Designing a minibinder for a bacterial RES domain

The site on this bacterial RES domain-containing protein poses a problem of mixed chemistry. Aromatic rings, leucines and prolines lie among charged groups and loop backbone, so a binder has to cover greasy surface without stranding polar atoms. The structures and outcomes here all come from computation, and none from the bench.

Target sequence: MLVRVWRVVPAGHQAFDGEGTRPFGSRWVPKGLPAIYTSSTLSLAALEFFVHTDPDLLPAHLVAISADVPDDSIVREIALSGLPRTWRKIPAPAELQALGRSWIVAGKTMVLSVPSVVVPVERNYVLNPAHPEFHRIHTGEAQDFSFDPRMWKGKAGGANR

Starting binder: QDRFDFRFDRMNPEQRRRAKKIIAEMLRRSEEEEPDEEEDEEEADEALKRILEGLSDEELYDLYFRMRYYRYF

In silico complex, binder last:
């Protein structure tokens, strides 16, 4: 059985190898380790991209990439109730990266399920591309994606720009 | 169609300034250990400016994106 996960990125960053996080780290994985961030739905992936990107640097041309993940690899889940109250802050508490490092070092699963910082009742999925079973994950073709222009324009159409 | 097509390989001057500002801020935070010597700090700031000025739009965007996006995710 397969679970579909989603990633929205600029067209030039569509490689599915986790190297984007290695230089500077990420919320759940320290620098030096590769990790691929995906979301449970395309709409969540789009929302994650939108809210975490500087509005002056939001690319017009994005791609959506799906991946099919074996459901038996989604075993390690981090529950909201186990997180420090500050888990959503930027910068995040170091405890979150410690959880991710522990998951990678243990090497039992290739997927870590985490709550979304934007919509905490929904899940993001962090993938370990260095895991021996990673070859079981298959990506679809990248699809063009763009936001509805109303996402960053004013409400009244007749009065603006 | 002459919509603003932001391409990571074609930034306008304001976008380049914004990206360089964000990169510099994040690098200063990660090196916030011992800025005791103002001359060395000033030389490092000028060296950073020269490095960032030499990046293509695509390289500058890639650096910005790797430094900011995943830390917020």
């Amino acid at each position: 059985m397969l679970v579909r996960v989603w990633r929205v990125v600029p067209a030039g960053h569509q490689a599915f190898d986790g190297e984007g996080t290695r230089p500077f780290g990420s919320r759940w994985v320290p620098k030096g380790l590769p990790a691929i961030y995906t979301s449970s739905t395309l709409s969540l992936a789009a929302l994650e991209f939108f809210v975490h990107t500087d509005p002056d640097l939001l690319p017009a041309h994005l791609v959506a990439i799906s991946a099919d993940v074996p459901d038996d690899s989604i075993v390690r889940e981090i529950a909201l109730s186990g997180l420090p109250r500050t888990w959503r802050k930027i910068p995040a508490p170091a405890e979150l990266q410690a959880l991710g490092r522990s998951w990678i070092v243990a090497g039992k699963t290739m997927v870590l399920s985490v709550p979304s910082v934007v919509v905490p009742v929904e899940r993001n999925y962090v993938l370990n591309p260095a895991h021996p079973e990673f070859h079981r994950i298959h990506t679809g073709e990248a699809q063009d994606f763009s936001f509805d222009p109303r996402m960053w324009k004013g409400k009244a159409g007749g009065a603006n720009r | 169609q002459d919509r603003f097509d932001f391409r990571f390989d074609r930034m306008n001057p304001e976008q380049r300034r914004r990206a360089k500002k964000i990169i510099a801020e994040m690098l200063r935070r990660s090196e916030e250990e011992e800025p005791d010597e103002e001359e060395d700090e000033e030389e490092a700031d000028e060296a950073l400016k020269r490095i960032l000025e030499g990046l293509s739009d695509e390289e500058l965007y890639d650096l910005y994106f790797r430094m900011r996006y995943y830390r917020y995710f």

Changes are always in the binder. Each mutant is built on and compared with the template, meaning the best design so far, initially the starting binder.

1. D5Y + F8Y + D62Q + F73L is predicted to be harmful. L73 keeps the target's Y37 and adds H52, but gives up E48 and N124. Y8 gains hydrogen bonds to the backbone of target L57 and L58, while binder F6 loses its own to target A60. These losses may outweigh the gains.

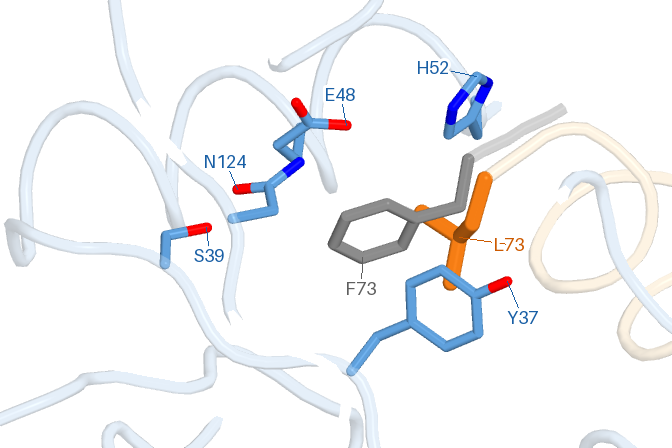
F73L beside target Y37, E48, H52 and N124, with the old side chain gray, the new one orange and target residues blue. The close-ups each come from a single predicted structure, whose polar contacts are dashed; only those that persist from model to model count as bonds in the text.

2. F4A + A19I is predicted to be tolerated, with little net change. F4 only grazed target A60, so there is probably little to lose. I19 packs against target L57, but binder Q15 and R18 stop doing so. The template stays.

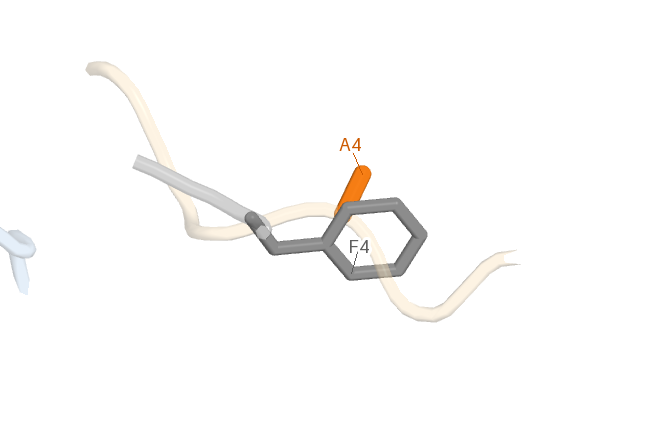
F4A, with no target residue close enough to draw.

3. With F6M + Q15N, the modelled interface deteriorates. F6 lay against target L57, L58 and P59 and hydrogen-bonded to A60 through its backbone, whereas methionine merely brushes this loop. N15 preserves the bond to target D56's backbone, making the missing ring the likelier cause.

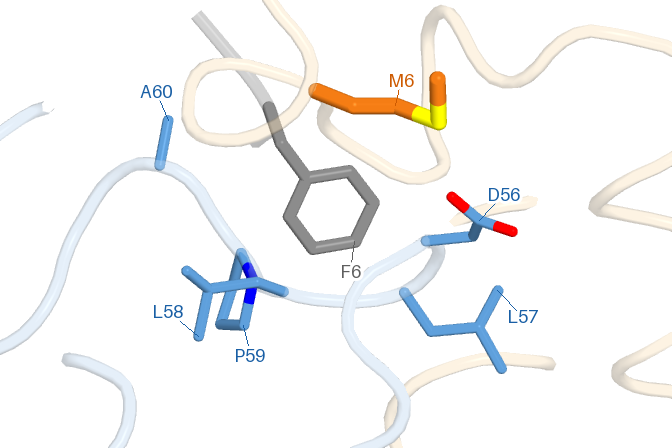
F6M beside the target loop from D56 to A60.

4. F65L + R71A is less likely to bind, by the model. L65 still meets target P10 and H13 but no longer reaches F49. R71 made only glancing contacts, so I suspect the lost packing between aromatic rings.

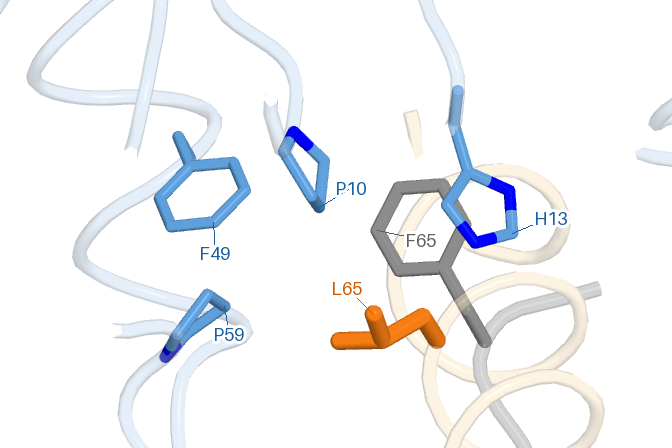
F65L near target P10, H13, F49 and P59.

5. F8Y + F65L + M67H + Y70S underperforms in silico, and the pose shifts. Y70 packed against target G20, T21, S26 and Y37, hydrogen-bonded to R7 and paired with R27's backbone. Serine keeps just S26 and adds a bond to the G25 backbone. L65 again misses target F49, so both lost rings may contribute.

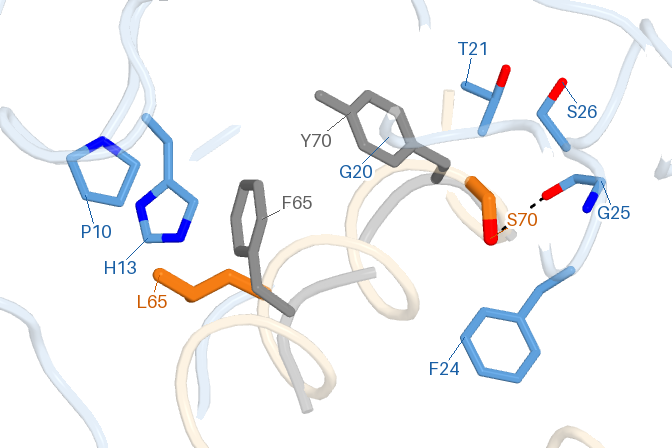
Y70S and F65L near target P10, H13, G20, T21 and S26.

6. F8L + R18Y is predicted to be damaging. R18 formed a salt bridge with target D54 and packed against L57, while Y18 finds no lasting partner. Removing a positive charge beside an acidic loop is a plausible cost, though L8 also loses contact with target G12.

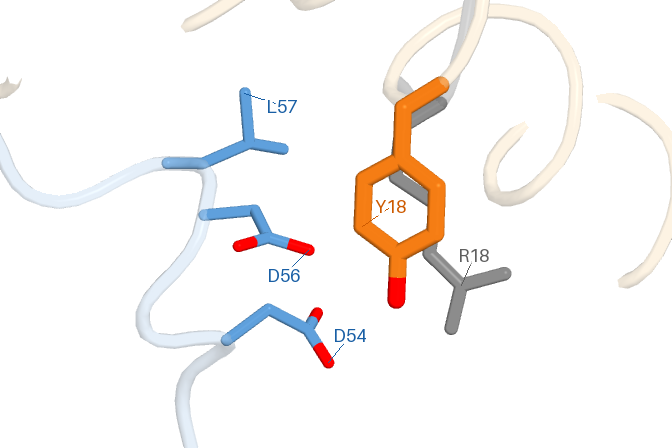
R18Y beside target D54, D56 and L57.

7. R66L + Y72G outperforms the template in silico and replaces it. L66 retains target G20 and F24 and adds H13, a ring-lined patch that should suit leucine. G72 gives up packing on target H52 and I90 but keeps the backbone hydrogen bonds to R27 and H52, suggesting that the main chain matters most here. Neither change is tested alone.

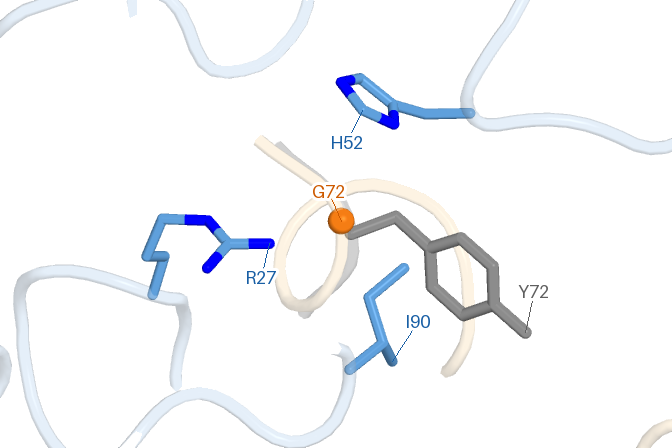
Y72G beside target R27, H52 and I90.

8. R7Y + E33H is far less likely to bind, by the model, which cannot place the mutant with confidence. Neither original residue had a stable contact with the target, so the contacts don't explain this.

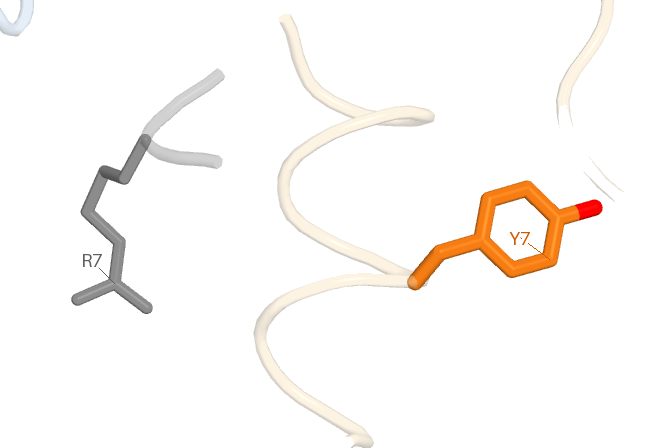
R7Y laid onto the template's pose, with no target residue close enough to draw.

9. D2T + A19T + G72D + F73S is predicted to be harmful. D72 touches target I90 but loses glycine's backbone bonds to R27 and H52. S73 picks up both of those partners, yet abandons target Y37, E48 and N124. Binder Y70 also loses its backbone pairing with target R27, so the tail seems less well seated.

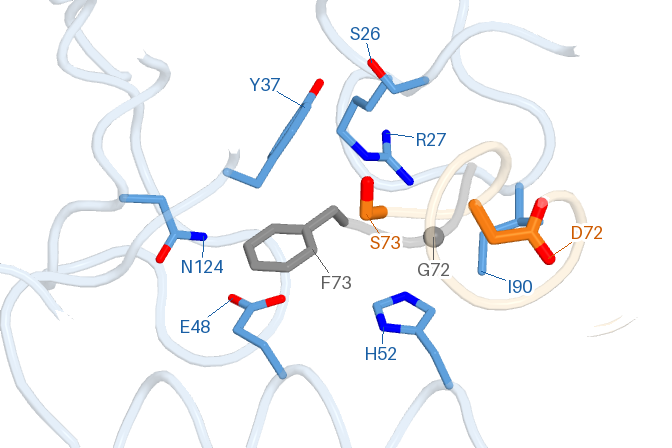
F73S and G72D among target R27, Y37, E48, H52, I90 and N124.

10. D9T + Y61W underperforms badly in silico, yielding no reliable pose. Y61 rested on target P10 and P59, while D9 was peripheral. Tryptophan may be too bulky between those prolines, but without a pose that remains a guess.

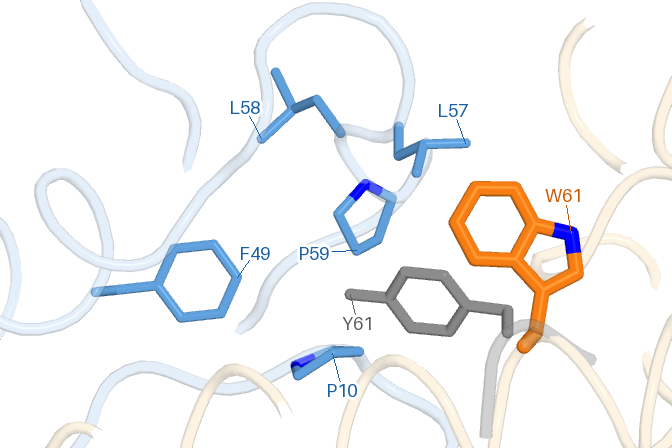
Y61W near target P10, F49, L57 and P59.

11. With F4Y + F8M + R71Q + F73M, the modelled interface improves, and this becomes the template. M73 holds target Y37 and E48 and trades N124 for H52. Its flexible chain may explain why it keeps E48 where leucine and serine did not. Q71 packs against target I90, and binder Y64 and R68 gain polar contacts with target D54. Y4 and M8 only skim the surface, and the credit cannot be assigned to one change.

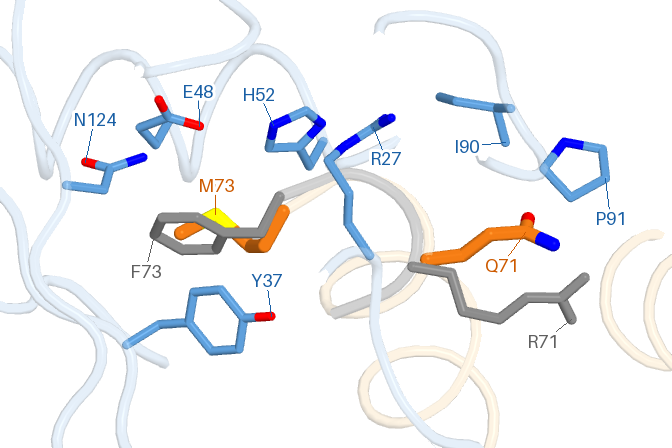
F73M and R71Q near target Y37, E48, H52, I90 and N124.

12. Y69E + G72A is predicted to be severely damaging, with a shifted pose. E69 gains a salt bridge to target R7 but gives up tyrosine's packing on F49. A72 touches target H52 without either of glycine's backbone bonds. The new charge pair apparently cannot make up for these losses.

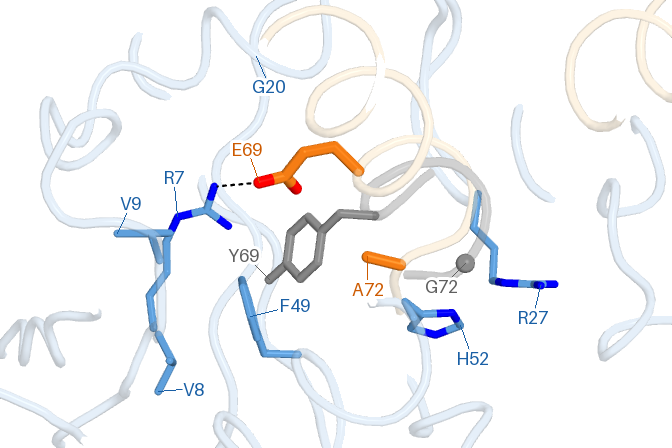
G72A and Y69E near target R7, R27, F49 and H52.

13. R3E + Y70K makes the modelled interface deteriorate sharply. Position 3 has no persistent contact before or after. K70 simply leans on target F24, forfeiting tyrosine's packing and its bonds to target R7 and R27. Together with mutant 5, this suggests that the site wants a ring tipped with a hydroxyl.

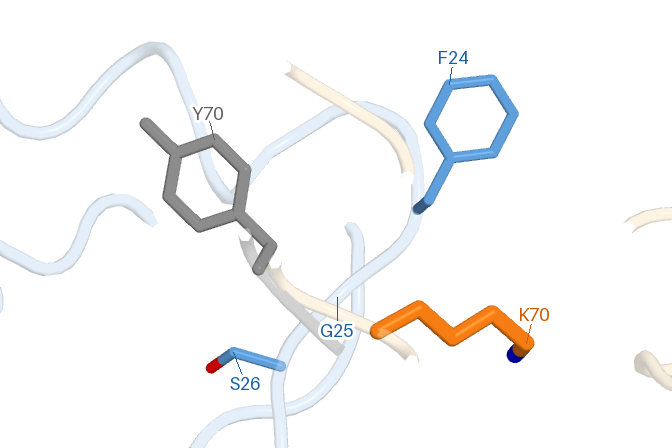
Y70K near target F24, G25 and S26, with the old binder laid onto the new pose.

14. A19G + L63F + L66F + M67S is much less likely to bind, by the model, and no dependable pose emerges. L63, L66 and M67 all packed around target F24. Two added rings could crowd it, serine removes hydrophobic cover, and glycine may loosen the first helix. These possibilities cannot be separated.

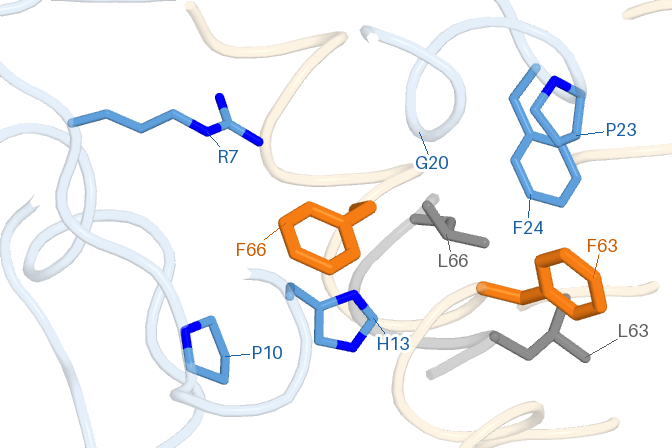
L66F and L63F near target H13, G20, P23 and F24.

15. S30L + M67L is predicted to be advantageous and is carried forward. S30 had no regular partner, whereas L30 packs against target P91, and L67 keeps methionine's contact with F24. Binder L27 and R29 also join in, on target F24 and P91 respectively. The benefit plausibly comes from widening the hydrophobic interface along the first helix.

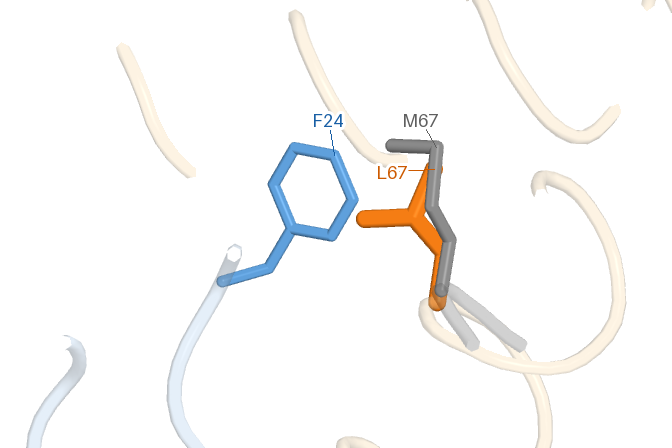
M67L beside target F24.

16. R18M + R29E + Q71H + G72D is predicted to be very harmful. M18 packs against the target's acidic loop but loses the salt bridge to D56, and E29 lets go of target I90 and P91. H71 touches target F24 but lacks the bonds that Q71 now makes to F24, G25 and R27. D72 again loses glycine's backbone bonds. The added packing seems a poor substitute for this polar network.

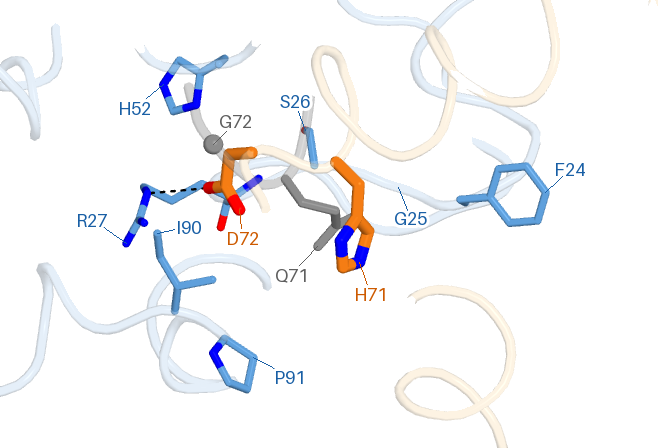
Q71H and G72D near target F24, G25, R27, H52, I90 and P91.

The best design overall is mutant 15, which combines the changes from mutants 7, 11 and 15. By the model, it is far more likely to bind than the starting binder, and its interface is predicted with confidence.

Final binder: QDRYDFRMDRMNPEQRRRAKKIIAEMLRRLEEEEPDEEEDEEEADEALKRILEGLSDEELYDLYFLLRYYQGM

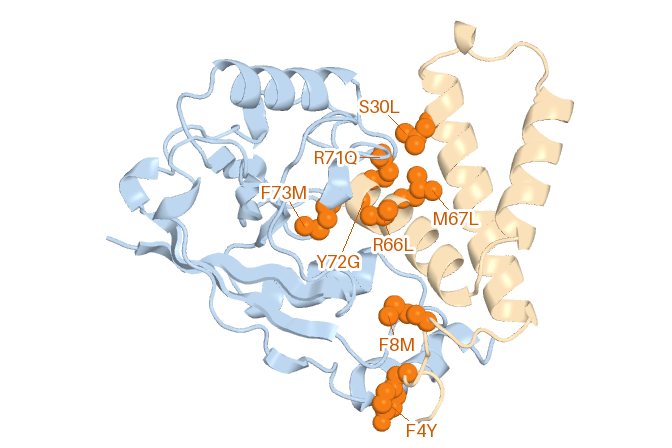
The final complex, with the target pale blue, the binder pale orange and side chains that differ from the start as orange spheres.

So what does this target want? Since changes always came in groups, individual preferences are inferences. The predictions favor an interface carried by the binder's third helix, with Y61 against the target's P10 and P59, F65 and Y69 on its F49, and Y70 reaching its R7 and Y37. Binder leucines at 63, 66 and 67 suit target F24. Binder F6 and L30 extend the hydrophobic cover to the target's L57 to P59 loop and P91.

On the polar side, they favor binder R18, Y64 and R68 facing target D54 and D56, and Q71 and G72 hydrogen-bonding around target R27 and H52. Position 73 appears to need a long hydrophobic side chain, such as methionine or phenylalanine, that spans target Y37 and E48.

They argue against removing the rings at binder positions 6, 65, 69 and 70, replacing R18 with a neutral residue, or putting alanine or aspartate at 72. Extra bulk at 61, 63 and 66 also looks risky, though that evidence is less direct.